The target is a DNA-binding MarR family transcriptional regulator from Actinomycetes.

Target sequence: MDDVDAWVVADELMTVIAALRRTVRRSLRAELPTPDLRGAHVELLRVVEQQPGISVTAAALQLRMAANSVSTLVNQLARVGLLRRETDPADRRAIRLHLTDTAAHRLATWRRARTGLVGDALAELSAVDQQAVAGALRGLHALVDALEGGGADDRADGRAVQGSAARVRRPDRGRRG

Starting minibinder: MTLWDQYYELKARLNRLADEISARLEAEDASAEATFAYIAANSAKNGFLEDLQDALEELDRRQ

In silico complex, binder last:
């Protein structure tokens, strides 16, 4: 795929993702009365949900945040009873993160509602479109990995490979007086 | 200045304010109640910004 084709695909992909996220968010907001957590706090909770016992450093890498910023989020979430810190028995300087039952329940409630909403909509599509959406998931996961780490093959020193984001040119806008 | 320019300036300013409030709450060892209020307010701010972004994207599609 040449650079022009990649740029067009990337633009269309981001447009569709934004529309999908907006539509799902609006529908869930209308259906669920509880406040929806948004932003860095909920993103950290989701990372810990997926990887119980993750360290602050690993969470920071995944979230593309400074470690001290993640430590602030951890302190705040622990203070309100949504995260629990555990000292690593193998390294007492390492902190391992876990959801409290309250946080796990809250995230599960929203996930079930979101999955139900999207699943119902998927079931109403044609079989071809259902297969197309399901078939794209592996490629979308690979794209996320490439954006986060510069590629799995790049674990050895000195062999950095360019990410697709570094190839995308943003439109220049001259100032209009 | 475009509406998108104004949106990104507003987003940056609100995020800087939120970060400053967060830093002060941590430095002062704020209560669970104050911390929860901040988390709720910051979440509402993010939702507001997402809604504005959605509206701007809709305006672009109608062009």
């Amino acid at each position: 795929m040449d650079d022009v084709d990649a740029w067009v695909v990337a633009d269309e992909l981001m447009t569709v993702i934004a529309a999908l996220r907006r539509t799902v968010r609006r529908s869930l907001r209308a259906e669920l009365p509880t406040p929806d957590l948004r932003g860095a706090h909920v993103e950290l909770l989701r990372v810990v949900e997926q990887q119980p016992g993750i360290s602050v450093t690993a969470a920071a890498l995944q979230l593309r945040m400074a470690a001290n910023s993640v430590s602030t989020l951890v302190n705040q979430l622990a203070r309100v009873g949504l995260l629990r810190r555990e000292t690593d028995p193998a390294d007492r300087r390492a902190i391992r993160l876990h959801l409290t039952d309250t946080a796990a329940h809250r995230l599960a409630t929203w996930r079930r509602a979101r999955t139900g909403l999207v699943g119902d909509a998927l079931a109403e599509l044609s079989a071809v479109d259902q297969q197309a959406v399901a078939g794209a998931l592996r490629g979308l996961h690979a794209l996320v990995d490439a954006l986060e780490g510069g590629g799995a093959d790049d674990r050895a020193d000195g062999r950095a490979v360019q990410g697709s984001a570094a190839r995308v040119r943003r439109p220049d806008r001259g100032r209009r007086g | 200045m475009t509406l998108w320019d104004q949106y990104y300036e507003l987003k940056a300013r609100l995020n800087r304010l939120a970060d400053e409030i967060s830093a002060r709450l941590e430095a002062e060892d704020a209560s669970a109640e104050a911390t929860f209020a901040y988390i709720a307010a910051n979440s509402a701010k993010n939702g507001f910004l997402e809604d504005l972004q959605d509206a701007l994207e809709e305006l672009d599609r109608r062009q």

Nothing here comes from a binding experiment; every structure and every effect is a prediction.

The first variant, S31M, is predicted to be very harmful. S31 sits in the loop between the binder's two helices and only grazes the target's R79. With the longer, greasier methionine there, the model cannot place the binder reliably, a result that so faint a contact does not explain.

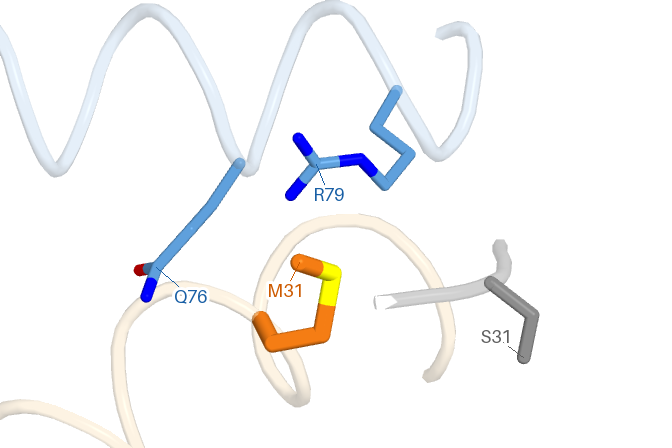
S31M overlaid on the earlier pose near target Q76 and R79, with the old side chain gray, the new one orange and target residues blue. Dashes in these pictures mark polar contacts in a single prediction; the text counts only contacts that most of the models share.

S22T/A30G/R61P is much less likely to bind than the start, by the model. T22, in the first helix, still hydrogen-bonds to target Q76, and the backbone of G30 still reaches target R79. P61 loses touch with the target, and the binder's D29 loses its salt bridge to R79. Glycine loosens a backbone and proline disrupts helices, but no one swap can be blamed.

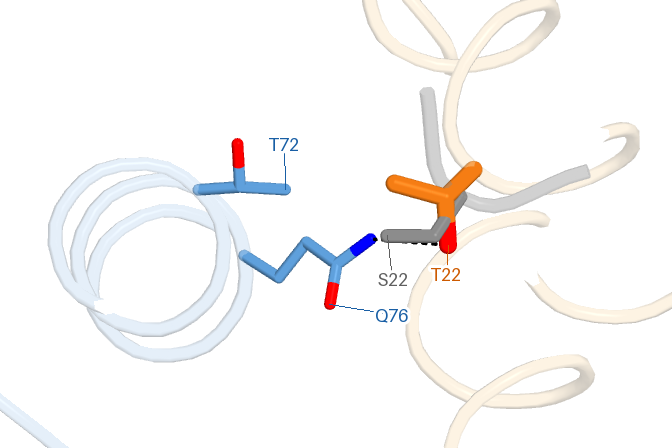
S22T with target T72 and Q76.

S22M/G47N/D51Q is also expected to hurt badly, and gives no trustworthy pose. It removes the hydroxyl that bonds to target Q76 and the charge that pairs with target R29, while adding a side chain at position 47, in the second helix near target R38. Their effects cannot be separated.

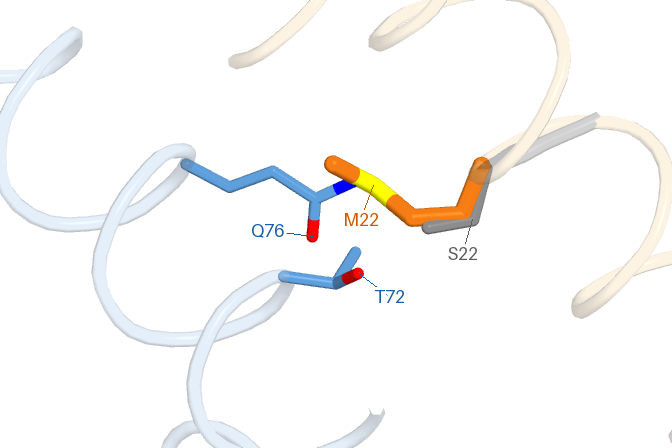
S22M overlaid on the earlier pose, with target T72 and Q76.

F36L on its own is computed to be strongly unfavorable. F36, early in the second helix, rests against target V80. Leucine is smaller but still hydrophobic, so that contact gives no clear reason why the binder's placement becomes uncertain.

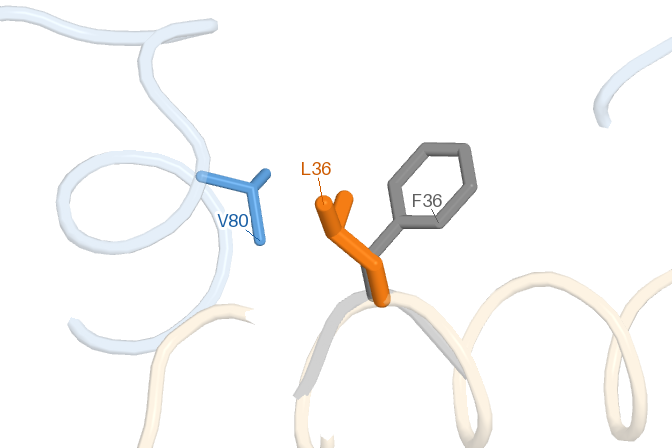
F36L overlaid on the earlier pose, with target V80.

With D29N/F36L/G47M, the model again finds binding far less likely and settles on no pose. The variant neutralizes the loop aspartate that pairs with target R79 and puts methionine near target R38. Since F36L alone fares similarly on this background, we learn little about the other swaps.

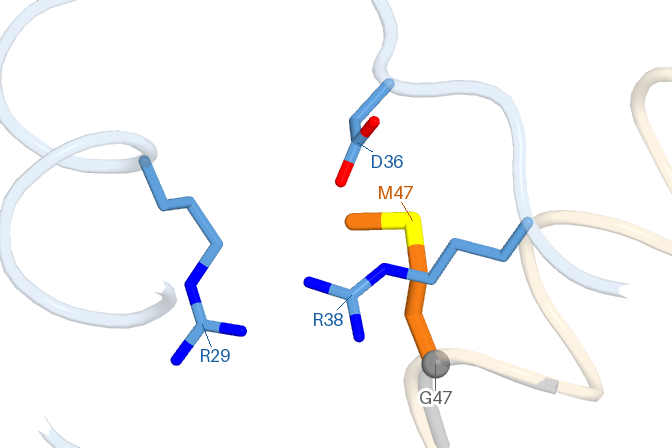
G47M overlaid on the earlier pose, with target R29, D36 and R38.

The single swap E26K is predicted to do great harm. In the first helix, E26 lies against target T72 and forms a salt bridge with target R79. Lysine would set a positive charge beside that arginine, and the resulting repulsion may be why no dependable pose emerges.

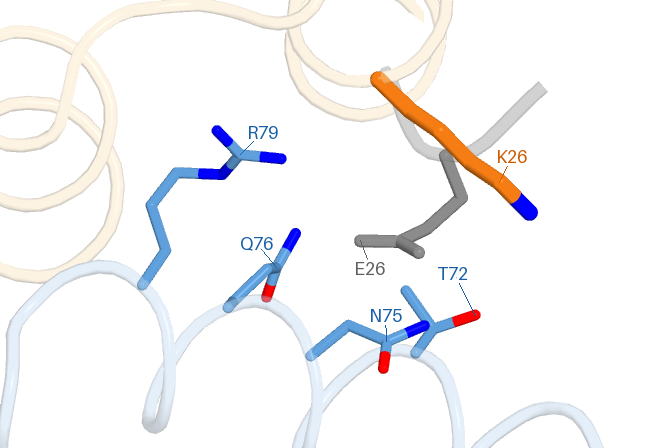
E26K with target T72, N75, Q76 and R79.

A30R/A32K/E50Q is expected to hurt a great deal, leaving the pose unresolved. Both alanines contact target R79, and both become long and positively charged, a plausibly poor match for arginine. E50 also gives up the charge behind its salt bridges to target R25 and R38, though nothing isolates that change.

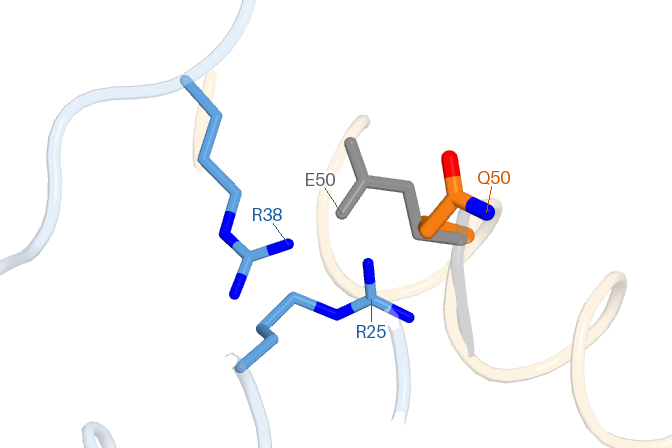
E50Q overlaid on the earlier pose, with target R25 and R38.

N42D is predicted to be helpful, and becomes the running best. In the second helix, N42 only brushes target H41, while the aspartate lightly touches both H41 and R38. Elsewhere, the binder's E26 gains a hydrogen bond to target Q76, D29 loses its bridge to target R79, and S43 loses its bond to the backbone of target D36. A negative charge may suit this arginine-rich surface, although D42 forms no salt bridge itself.

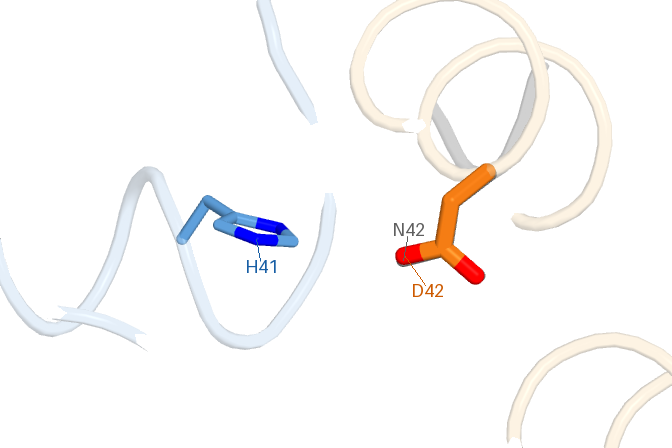
N42D with target H41.

Adding R61E to that design is predicted to be harmless, with no clear gain. R61, near the end of the second helix, sits close to the like-charged target R22. Glutamate forms a salt bridge there and leans on target T15, while the binder's S43 regains its bond to target D36. The charges match better, but perhaps matter little so near the chain's end. The swap is not kept.

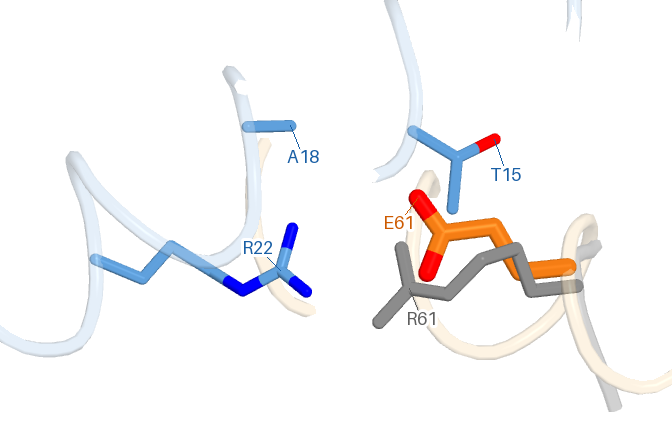
R61E with the old binder overlaid on the new pose, beside target T15, A18 and R22.

A30S/I39V/D42E is computed to be highly unfavorable. The binder's I39 nestles against target H41, Q76 and V80, whereas the shorter valine reaches only H41, and E26 loses its hydrogen bond to Q76. There are gains: the backbone of S30 bonds to target R79, E42 settles against H41, and the binder's N46 meets target G39. Thinner packing at position 39 is a plausible cause, but is not tested alone.

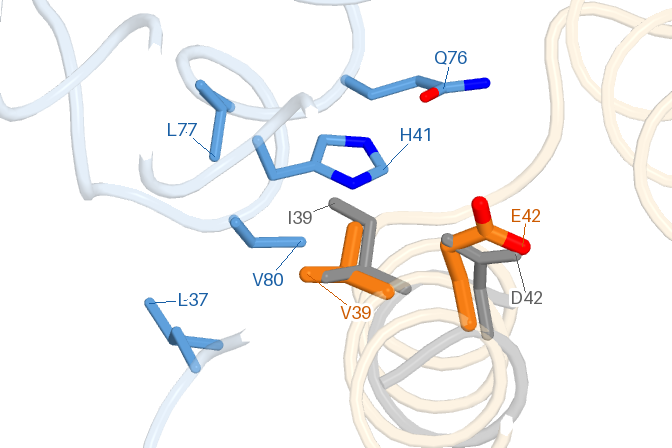
I39V and D42E with target L37, H41, Q76, L77 and V80.

A30E makes the binder less likely to bind, by the model. Alanine and glutamate at this loop position both make only glancing contact with target R79, so the contacts leave the drop unexplained. An acid near an arginine is no guarantee of a salt bridge.

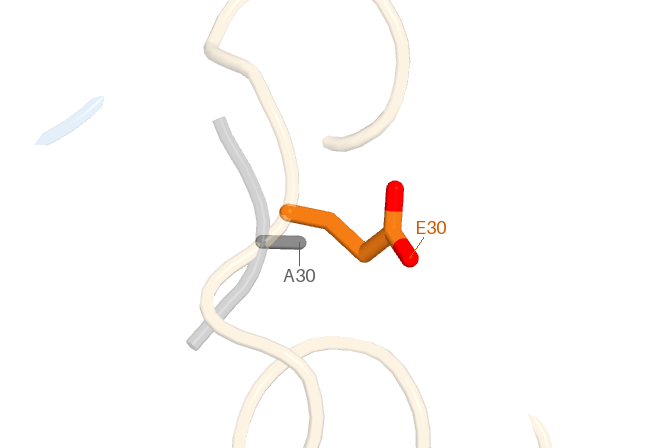
A30E, with no target residue close enough to be drawn.

The model expects T35S/F36N/D54G to hurt severely and cannot dock it with confidence. In the second helix, T35 fits against target Q76, R79 and V80 and hydrogen-bonds to R79; serine keeps the hydroxyl but lacks the methyl. N36 brings a polar group toward V80. G54 removes a salt bridge to target R25 and contact with target R22, and may weaken the helix. Any of these could contribute.

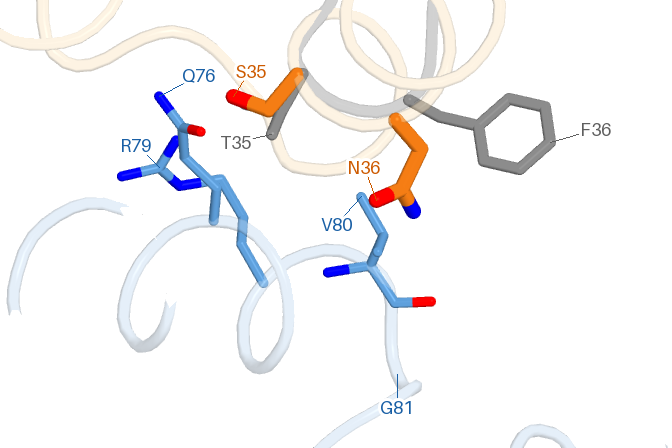
T35S and F36N overlaid on the earlier pose, with target Q76, R79, V80 and G81.

A40D/D42N/N46H comes out as neutral in the prediction and is not carried forward. D40 just reaches target L37, and N42 skims target H41. H46 lies against target R38 and G39 but lacks the asparagine's hydrogen bond to the R38 backbone. Undoing N42D costs nothing overall here, perhaps because the new acid at position 40 or the histidine compensates.

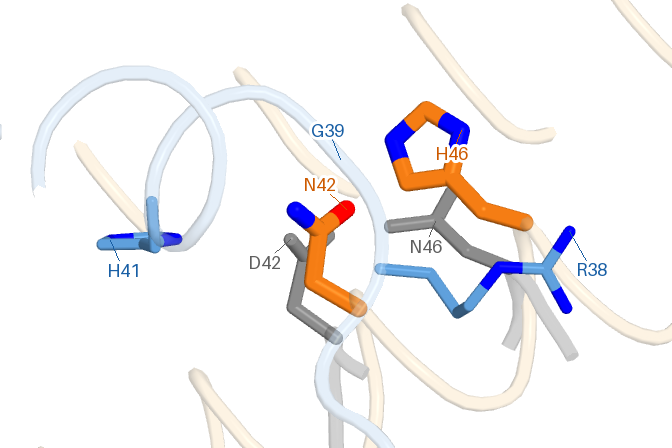
N46H and D42N with target R38, G39 and H41.

S22A is computed to be very unfavorable. Removing the hydroxyl erases the hydrogen bond to target Q76. The binder's E26 also lets go of target T72 and Q76 and shifts to N75, and D29's restored bridge to target R79 does not make up the difference. The serine appears to help hold the first helix in position.

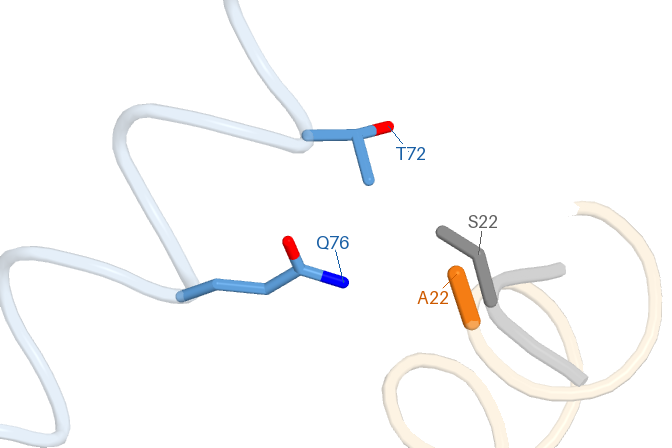
S22A with target T72 and Q76.

A32P is predicted to make little difference, so the running best stands. The pose shifts, but proline rests on target R79 as alanine does. This position is at the start of the second helix, where proline is usually easiest to accommodate.

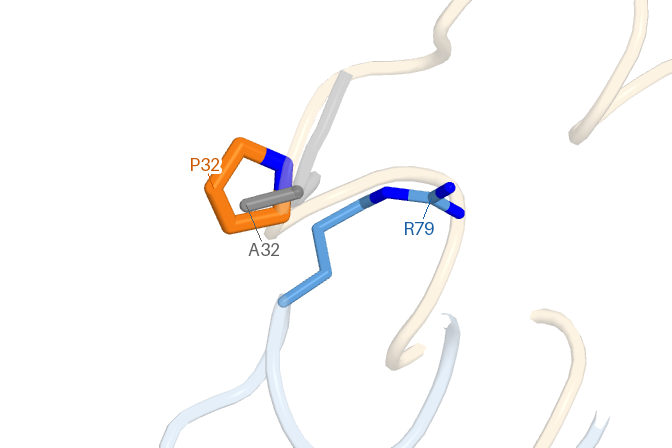
A32P with target R79.

E26L/I39M/S43K is far less likely to bind, by the model, and has no reliable pose. Leucine cannot make E26's polar bonds to target Q76 and R79, and methionine reshapes the side chain that meets target H41, Q76 and V80. Lysine adds bulk and positive charge where S43 touches target L37 and bonds to the R38 backbone. The blame cannot be divided among them.

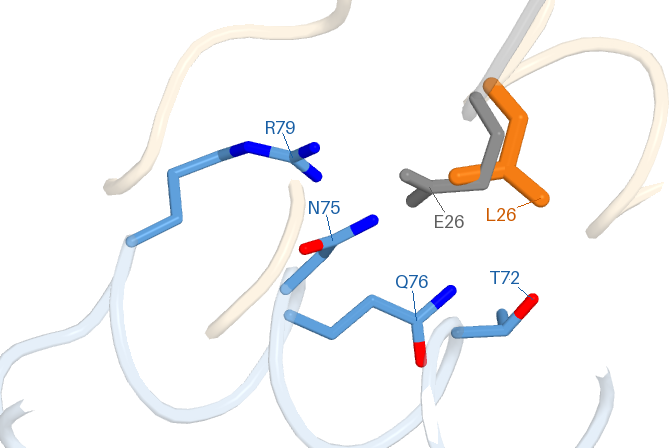
E26L overlaid on the earlier pose, with target T72, N75, Q76 and R79.

F36L/A40E/G47N is expected to help, and all three swaps join N42D in the running best. G47 hardly touches target R38, but N47 lies against it, hydrogen-bonds to target R25 through both side chain and backbone, and bonds to the backbone of target D36. L36 sits against target V80, which F36 only skims in the N42D design. E40 makes no steady contact, and the binder's D54 gains a salt bridge to target R21.

The asparagine's network is an appealing explanation, but no variant isolates it. F36L and G47N both appeared earlier in variants with poor predictions, so their effects may depend on the surrounding sequence.

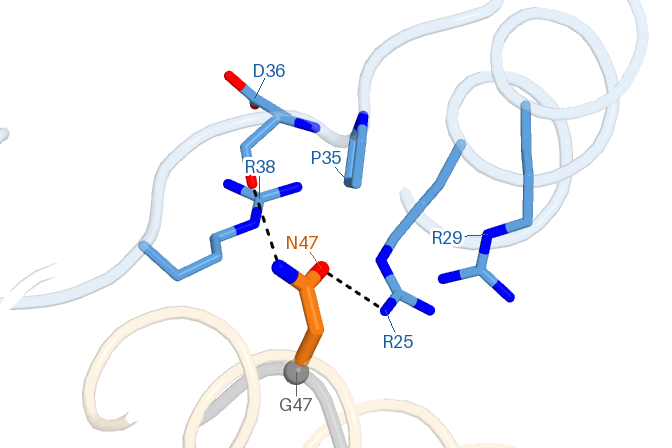
G47N with target R25, R29, P35, D36 and R38.

On this new background, E26A/Y38R/E57R is predicted to be very harmful, with the binder's position left uncertain. Alanine strips away E26's contacts with target T72, Q76 and R79. Y38, only lightly touching target H41 and Q76, becomes positively charged, and so does E57, which had paired with target R22. Lost bonds and charge repulsion could both play a part.

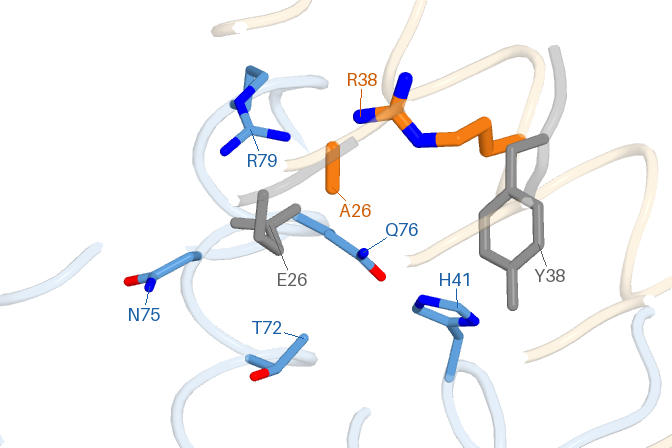
E26A and Y38R overlaid on the earlier pose, with target H41, T72, N75, Q76 and R79.

E50K is predicted to be harmless, though no improvement, and is not kept. E50 forms salt bridges with target R21, R25 and R38. Lysine loses these but still lies along R25 and R38, and the binder's D54 loses its bridge to R21. The contacts do not explain this tolerance, but it suggests that E50's charge is dispensable in this design.

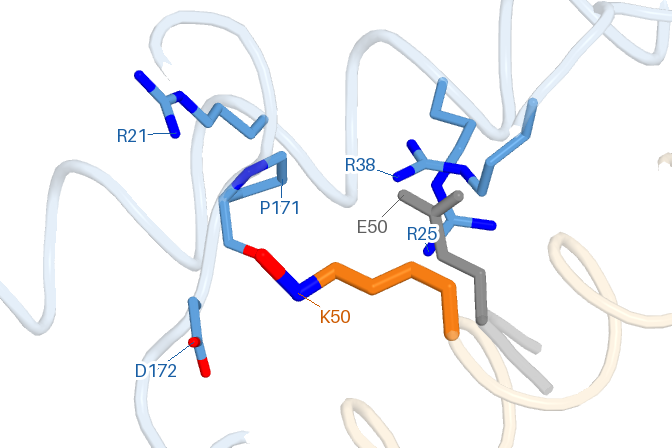
E50K with target R21, R25, R38, P171 and D172.

The best design overall is F36L/A40E/N42D/G47N, which by the model is much more likely to bind than the start and has a confidently predicted interface.

Final sequence: MTLWDQYYELKARLNRLADEISARLEAEDASAEATLAYIEADSAKNNFLEDLQDALEELDRRQ

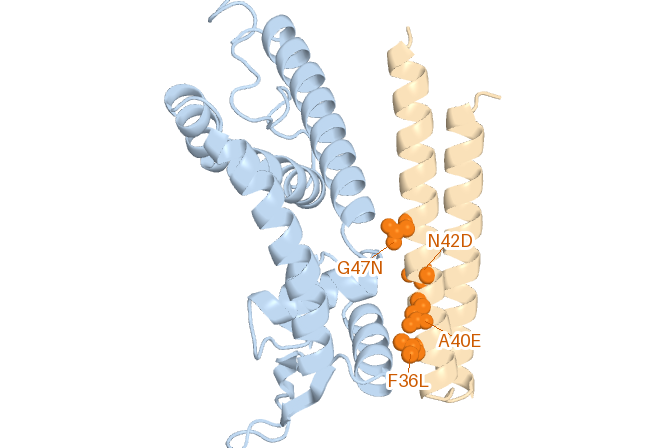
The whole final complex, with the target pale blue, the binder pale orange and side chains that differ from the start as orange spheres.

The predictions favor a binder that covers two neighboring areas of this target. Around target Q76, R79 and V80, they favor serine at binder position 22 and glutamate at 26 for polar bonds, the clearest lessons from single swaps. The best design fills out this area with a small residue at 32, threonine at 35 and hydrophobic side chains at 36 and 39, though leucine at 36 fares well only in combination.

Along the target's D36–R38 loop and nearby arginines, the favored design offers hydrogen-bonding side chains at binder positions 43, 46 and 47, aspartate close by at 42, and acids at 50, 51, 54 and 57. Not every salt bridge counts equally, since reversing the charge at 50 or 61 changes little. The predictions argue against losing the hydroxyl at 22, putting positive charge at 26, and placing glutamate at 30 or methionine at 31 in the binder's loop. Less directly, they also discourage shrinking the side chains at 35 and 39.